Substitutions in a minibinder against a Streptomyces DUF5133 protein

The target was a DUF5133 domain-containing protein from Streptomyces: MLMANPATLRNLVKRYESLRSAHARLGTSESSRRLEDVSYTLCVTTGTRTVPDALAAAAARLGAVPSAGPLGTSAGPAEVQLTA

The starting design was a minibinder of 93 residues: NNNEEAEAAAERTPEGDRLARKADRFFRENAELMRELFNKLVRLKGIESEEGKSDLLTKFMRQFRIEVRKMGGRKLSRSDVRRLLEKTVEALQ

Predicted complex (target, then binder):
Amino acid sequence: MLMANPATLRNLVKRYESLRSAHARLGTSESSRRLEDVSYTLCVTTGTRTVPDALAAAAARLGAVPSAGPLGTSAGPAEVQLTA
Amino acid sequence: NNNEEAEAAAERTPEGDRLARKADRFFRENAELMRELFNKLVRLKGIESEEGKSDLLTKFMRQFRIEVRKMGGRKLSRSDVRRLLEKTVEALQ
């Protein structure tokens, strides 16, 4: 997968959904182009050839990186590695 | 009569579709280079939010597709891909 850190991928999915809704309402050449641009970007970054496959791949990747595990009720962010 | 409409939609020709798939394959094969140049573009534009980066990535991919299509179906070497990515950065800078 190309350039797919979870935050970027999550924002691409959010942008896709927003642009799909906007295009459904506006139906302009510009709204269609913006939707196509984000759709292509999703496909490239997930290594897929269709939007449905891209969304499924994104969901799998985002589900594999949980933000809060069942064990981490009191644990701070594990990614803080600053040692004094 | 519909041929004129087909000309206006040249990006959707079978040849254009083939070029897009070739660019996608080369993009995957050159993921490190693309990441390097996209990150350079992010620094040059001073974008810090993840939403802004996602928007810029969409524009980056669109511009790269435009640059690839200018090659008119020619075979792309690794140096060609780097050069087109550099043109993409320059166009969006």
């Amino acid at each position: 997968m190309l350039m797919a850190n979870p935050a970027t991928l999550r924002n691409l999915v959010k942008r896709y959904e927003s642009l799909r809704s906007a295009h459904a309402r506006l139906g302009t050449s510009e709204s269609s182009r913006r939707l196509e641009d984000v759709s292509y970007t999703l496909c490239v970054t997930t290594g897929t050839r269709t939007v449905p496959d891209a969304l499924a791949a994104a969901a799998a990747r985002l589900g594999a990186v949980p933000s809060a595990g069942p064990l981490g009720t009191s644990a701070g962010p594990a990614e803080v590695q600053l040692t004094a | 009569n519909n041929n004129e409409e087909a000309e206006a939609a040249a990006e959707r020709t079978p040849e254009g579709d083939r070029l897009a798939r070739k660019a996608d394959r080369f993009f995957r094969e050159n993921a490190e280079l693309m990441r390097e140049l996209f990150n350079k573009l992010v620094r040059l534009k001073g974008i810090e939010s993840e939403e802004g980066k996602s928007d810029l990535l969409t524009k980056f991919m669109r511009q790269f597709r435009i640059e690839v299509r200018k090659m008119g179906g020619r075979k792309l070497s690794r140096s060609d891909v780097r050069r087109l990515l550099e043109k993409t950065v320059e166009a969006l800078q």

Let us begin with the site. The binder's fourth helix lay across two helical stretches of the target, one carrying T8, N11, L12 and R15, the other D37, Y40, T41 and V44. Its second helix approached target V44 and R49, and its third met the target's N-terminal loop around M3. All structures and outcomes here were computed rather than measured, with each effect judged by comparing predicted interfaces. Every round made its substitutions in the best design so far.

Round 1 combined A31F, D55Q and T58F, and predicted binding was far weaker. In the starting binder, A31 had grazed target L2, D55 had formed a salt bridge with target R15, and T58 had rested against target D37 and V38. The variant could not be placed reliably. Losing a charge pair while forcing a ring into the space of a threonine could explain this, though the effects were not separated.

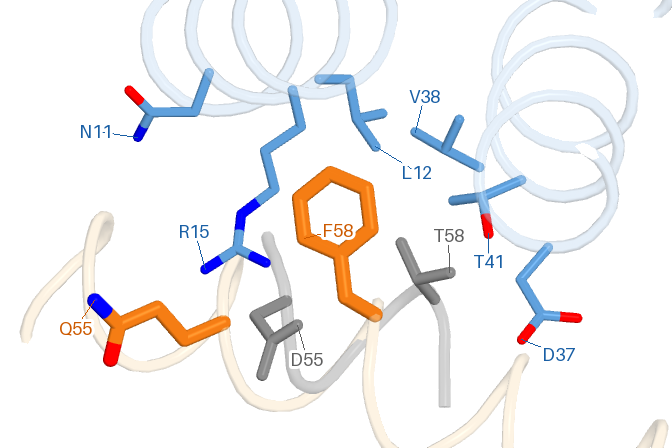
Binder T58F and D55Q, with old side chains in gray and new ones in orange, are shown beside target N11, L12, R15, D37, V38 and T41 in blue. In every panel, a dashed line is a polar contact in that particular model; the text follows the consensus of the predictions, so the two can differ.

Round 2 tried R21D alone, which was predicted to be neutral. The arginine, on the binder's second helix, had sat near the like charge of target R49, whereas the aspartate found no consistent partner. Removing an apparent repulsion brought no benefit, and the starting design stayed.

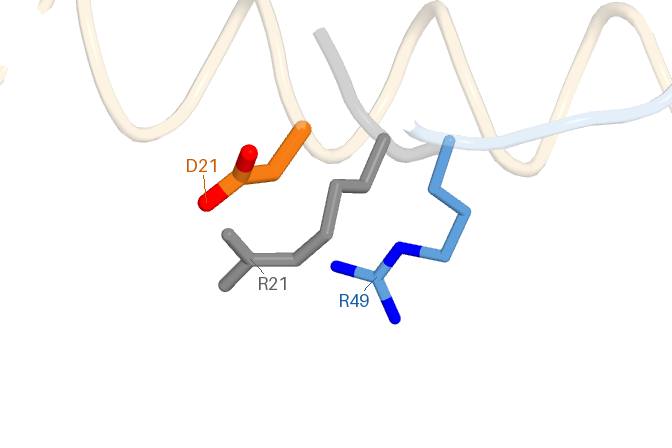
Binder R21D is shown with target R49.

In round 3, R12K, E50K and M61G together produced a large predicted loss. Binder R12 had paired with target E36, binder E50 had hydrogen-bonded to target T8, and binder M61 had lain across target Y40, T41 and V44. No dependable arrangement emerged for the variant. Glycine removes a side chain and tends to destabilize helices, making it a reasonable suspect, but the charge reversal at binder position 50 may also have mattered.

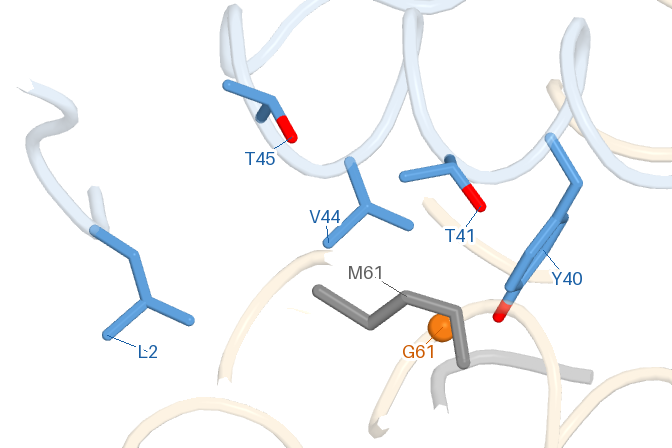
Binder M61G is shown with target L2, Y40, T41, V44 and T45.

Round 4 paired R12E with S54F and was predicted to be strongly deleterious. The small binder S54 had fitted against target N11 and L12 while hydrogen-bonding to the backbone of T8. Phenylalanine may have been too bulky there, and glutamate at binder position 12 would have faced target E36 with a like charge. Both ideas are inferences, since the variant's placement was uncertain.

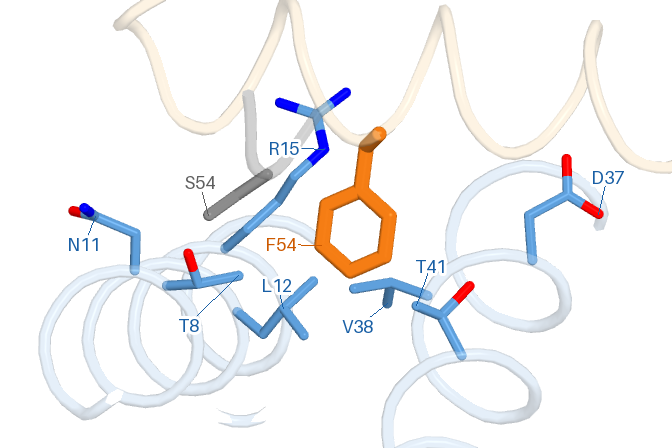
Binder S54F, with the variant laid onto the earlier design's pose, is shown among target T8, N11, L12, R15, D37, V38 and T41.

With R35W and R62W in round 5, predicted binding was weaker. Binder R35 had only brushed target M3, but binder R62 had made a salt bridge with target D37, despite the nearby positive charge of target R33. The new contacts could not be trusted, but tryptophan cannot replace that bridge, which offers one explanation.

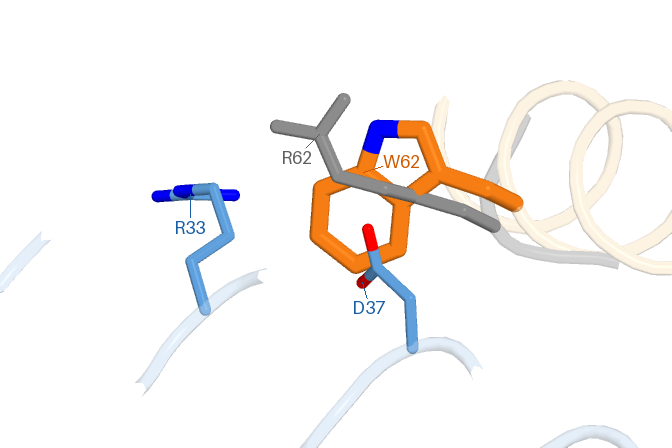
Binder R62W is shown with target R33 and D37.

Round 6 brought R35I and R65M, and a predicted loss. Binder R65 had leaned on target Y40, and arginine suits an aromatic neighbor because its flat, charged end can lie against the ring. Methionine may have served less well, although without a reliable complex the isoleucine near target M3 could not be excluded as a cause.

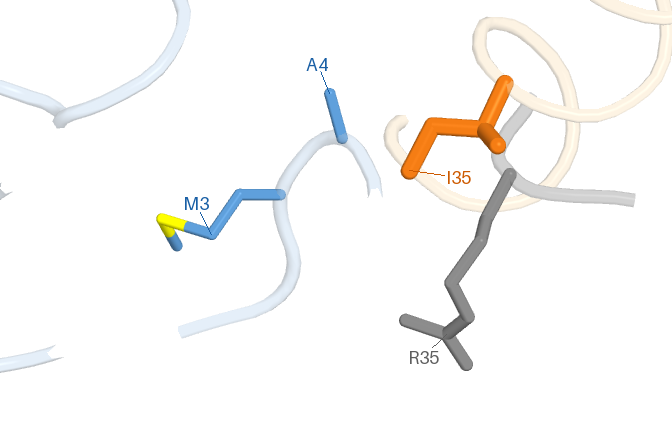
Binder R35I is shown with target M3 and A4.

Round 7 tested R35N by itself, and predicted binding was essentially unchanged. The binder moved, trading a faint contact with target M3 for faint ones with M1 and L2. The arginine thus seemed dispensable, although that did not show that tryptophan or isoleucine had been harmless. The starting design remained in place.

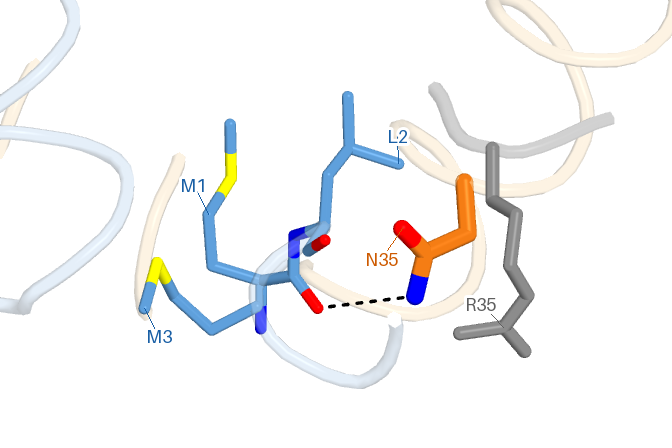
Binder R35N is shown with target M1, L2 and M3.

Round 8 put D24M and F27L into the second helix, for a large predicted gain. Binder D24 had scarcely reached target Y40 and V44. The methionine settled against Y40, C43 and V44, with a backbone hydrogen bond to Y40, while binder L27 kept the contact with target V44 that phenylalanine had made. Elsewhere, binder A20 gained a backbone hydrogen bond to target Y40, and binder R65 a salt bridge with target D37.

A flexible, nonpolar side chain probably suited this hydrophobic patch better than a carboxylate, which is costly to bury. The credit nevertheless belonged to the pair, and both substitutions were carried forward.

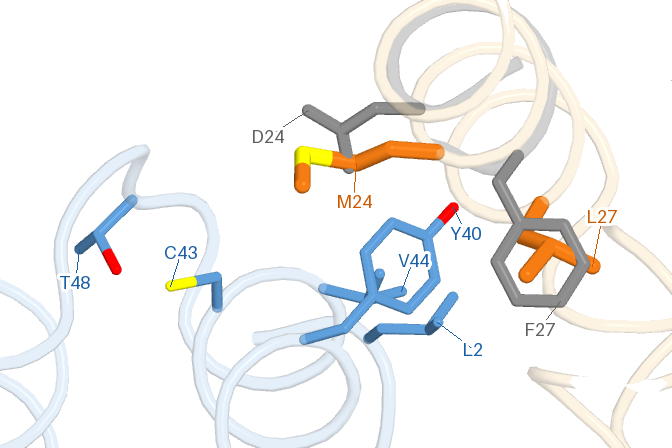
Binder D24M and F27L are shown with target L2, Y40, C43, V44 and T48.

The single substitution of round 9, L57A, was predicted to be deleterious. Leucine on the fourth helix had pressed against target T41, whereas alanine hardly reached it. The binder shifted, and its A31 lost contact with target L2. Because the substitution stood alone, it gave good reason to think that position 57 needed nonpolar bulk.

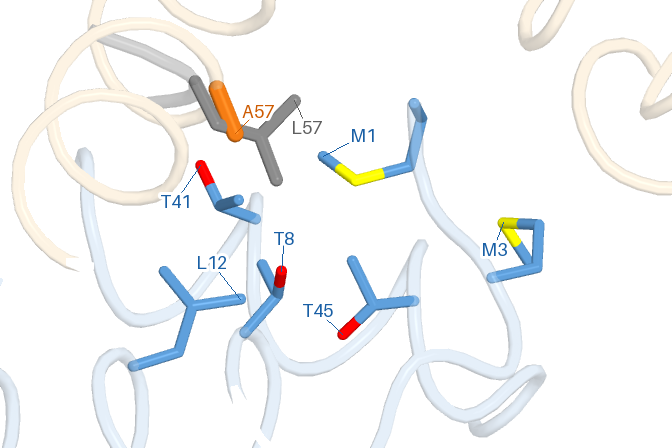
Binder L57A is shown with target M1, M3, T8, L12, T41 and T45.

Round 10 combined A31F with R62K, and predicted binding weakened. Binder F31 spread over target M1, L2 and M3, where alanine had met only L2, and binder K62 kept the salt bridge with target D37. However, the binder moved, its position 62 stopped resting on target R33, and its M34 left target L2. Broader contact at one position did not ensure a better interface.

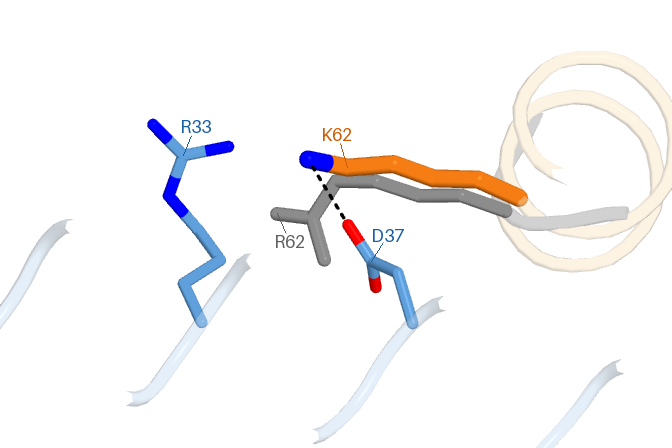
Binder R62K is shown with target R33 and D37.

In round 11, A20I, E51Q and T58F gave a large predicted loss. Binder I20 stayed against target Y40 without the backbone hydrogen bond, binder Q51 gained a hydrogen bond to target N11, and binder F58 reached target R15 and V38 as well as D37. In the shifted complex, binder M24 lost target V44 and binder S54 lost target L12. The ring may have levered the binder out of position, consistent with round 1, though T58F was never tested alone.

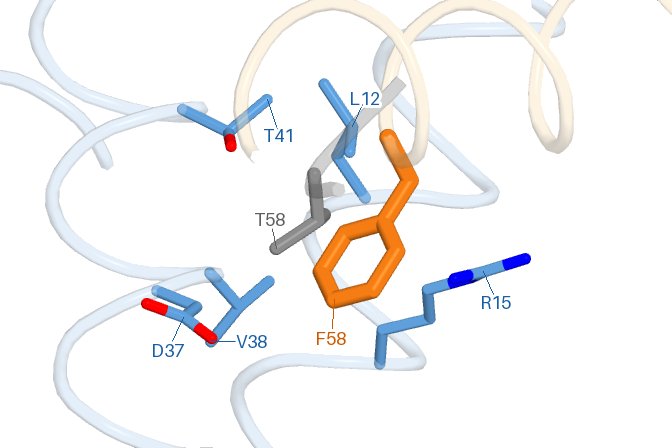
Binder T58F is shown with target L12, R15, D37, V38 and T41.

Round 12 made D55S and T58K, and predicted binding was much weaker. Binder D55 had paired with target R15, and binder T58 had touched target D37. The variant had no trustworthy placement. Lysine might seem a natural partner for D37, but removing an acid while adding a positive charge near target R15 plausibly spoiled the local charge match.

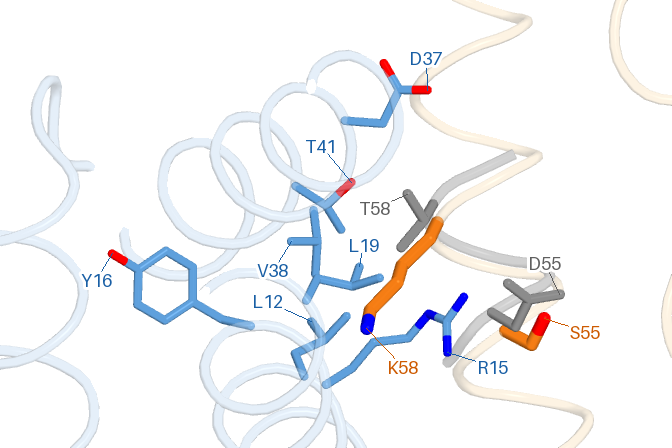
Binder T58K and D55S, with the variant laid onto the earlier design's pose, are shown among target L12, R15, Y16, L19, D37, V38 and T41.

Round 13 tried R35E, which was predicted to be beneficial. Where arginine had skimmed target L2 and M3, glutamate lay against M3 and hydrogen-bonded to its backbone. A carboxylate is a strong acceptor for an exposed backbone amide, which may explain why it helped when the shorter, neutral asparagine had not in the starting design. R35E joined the best design so far.

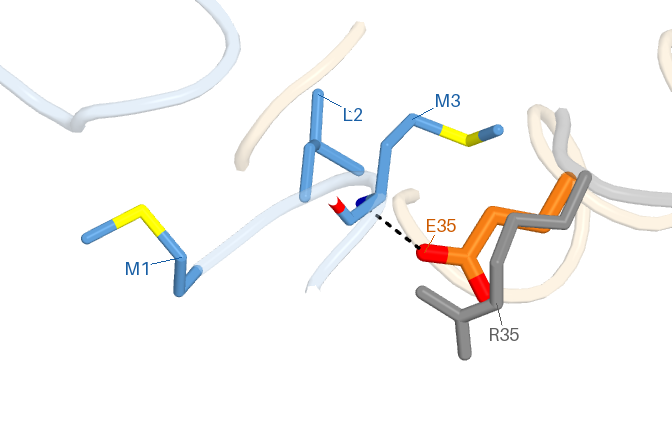
Binder R35E is shown with target M1, L2 and M3.

D17H and R65V followed in round 14, with a predicted loss. Binder position 17, previously without a regular partner, gained a hydrogen bond to target E36. Valine at binder position 65, however, gave up both the salt bridge with target D37 and the contact with Y40, and binder A20 and M24 lost their backbone hydrogen bonds to that tyrosine. These losses apparently outweighed the new bond.

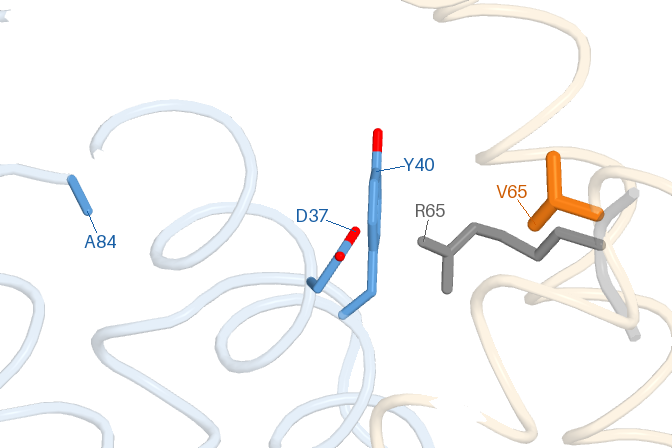
Binder R65V is shown with target D37, Y40 and A84.

Round 15 introduced M34T, S54V and M61I, and predicted binding was stronger. Binder position 34 moved from target M3 to L2. Binder V54 gave up the serine's hydrogen bond to target T8, but kept N11 and L12 and added R15. Binder I61 held target T41 and V44 while releasing Y40. On the second helix, M24 exchanged target V44 for A84, and R28 came against target R49.

Compact nonpolar side chains may have fitted the fourth helix more snugly to the target, but no substitution was isolated. All three were carried forward.

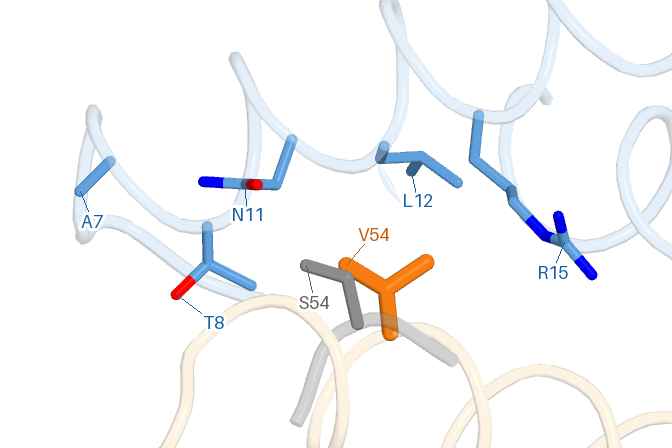
Binder S54V is shown with target A7, T8, N11, L12 and R15.

Round 16 combined R12S, A20R and T34V, with no appreciable predicted change. Binder position 12 lost its marginal contacts with target S32 and E36, binder R20 engaged target Y40 more fully than alanine had, and binder V34 stayed on target L2. Binder M24 regained target V44, while binder R28 lost its packing against target R49. Gains and losses may have cancelled, and the substitutions were not kept.

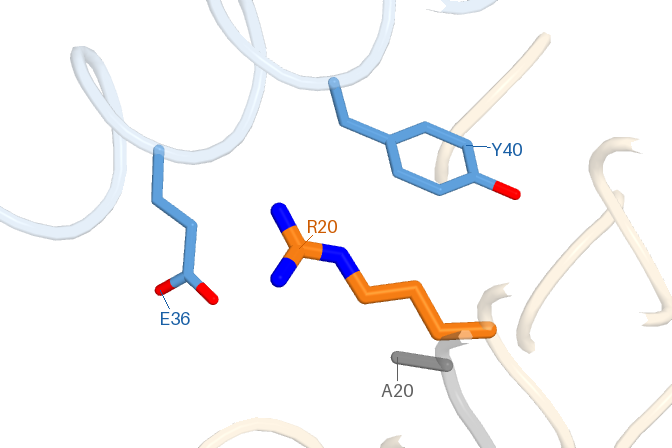
Binder A20R is shown with target E36 and Y40.

In round 17, the pairing of R28Q and L57H was predicted to be deleterious. Binder R28 had rested on target G47 and R49 and hydrogen-bonded to the backbone of A84; glutamine bonded instead to the backbones of target C43 and T48. Binder H57 kept target M3 and T41 and added a hydrogen bond to T45, but lost L2. Burying a polar ring in place of leucine may have cost more than the new bonds returned, in keeping with round 9.

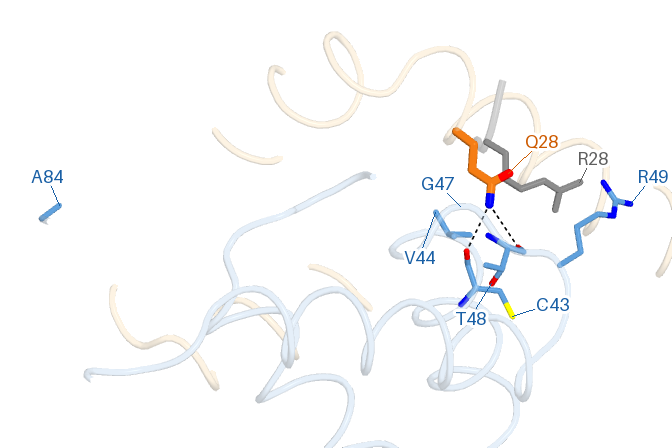
Binder R28Q is shown with target C43, V44, G47, T48, R49 and A84.

Round 18 made R21Q and L27R, and the predicted loss was large. Binder R21 had lain against target T83 and A84, contacts that glutamine did not maintain. Binder L27 had covered target V44, whereas arginine merely grazed G47. The binder shifted, and its M24 came away from target Y40 and A84. A charge was probably ill suited to this hydrophobic patch, although R21Q may have contributed.

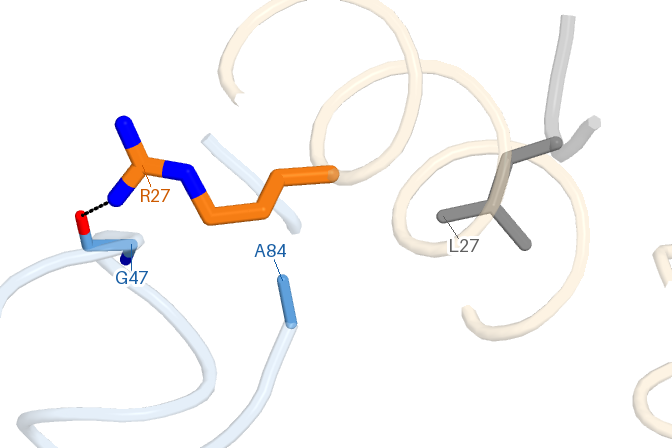
Binder L27R, with the old binder laid onto the new pose, is shown beside target G47 and A84.

The best design overall was therefore that of round 15, carrying D24M, F27L, M34T, R35E, S54V and M61I, with predicted binding far stronger than at the start. Its sequence was: NNNEEAEAAAERTPEGDRLARKAMRFLRENAELTEELFNKLVRLKGIESEEGKVDLLTKFIRQFRIEVRKMGGRKLSRSDVRRLLEKTVEALQ

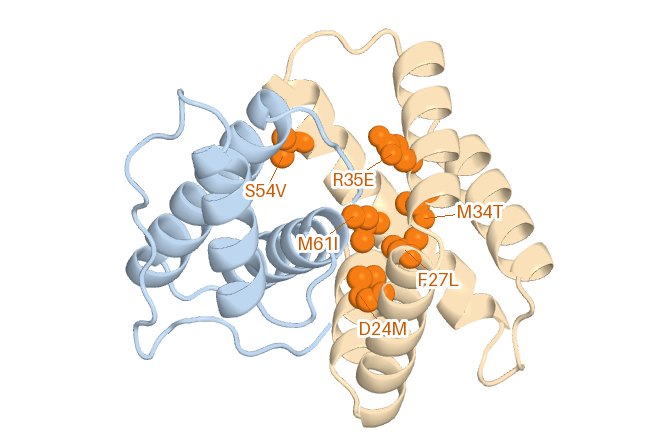
The whole final complex is shown with the target in pale blue, the binder in pale orange and the side chains that differ from the start as orange spheres.

So what did this target want from a binder? The predictions favored a nonpolar core, with binder M24 on target Y40, binder L27 and I61 on target V44, binder L57 against target L2, M3 and T41, and a compact binder V54 beside target N11 and L12. At binder position 58 they favored the small threonine, which ended up hydrogen-bonded to target T41.

Around that core, they favored complementary charges, with binder D55 facing target R15 and binder R62 and R65 facing target D37. Glutamate was preferred at binder position 35, by the target's N-terminal loop, although in the final complex it rested on L2 without its earlier hydrogen bond. Binder positions 12, 20 and 34 seemed more tolerant.

The predictions disfavored aromatic rings at binder positions 31, 54 and 58, very small side chains at 57 and 61, a positive charge at 27 or 58, and removal of the salt bridges to target R15 and D37. Of those cautions, only the one against shrinking position 57 rested on a single substitution; the others were inferred from combinations.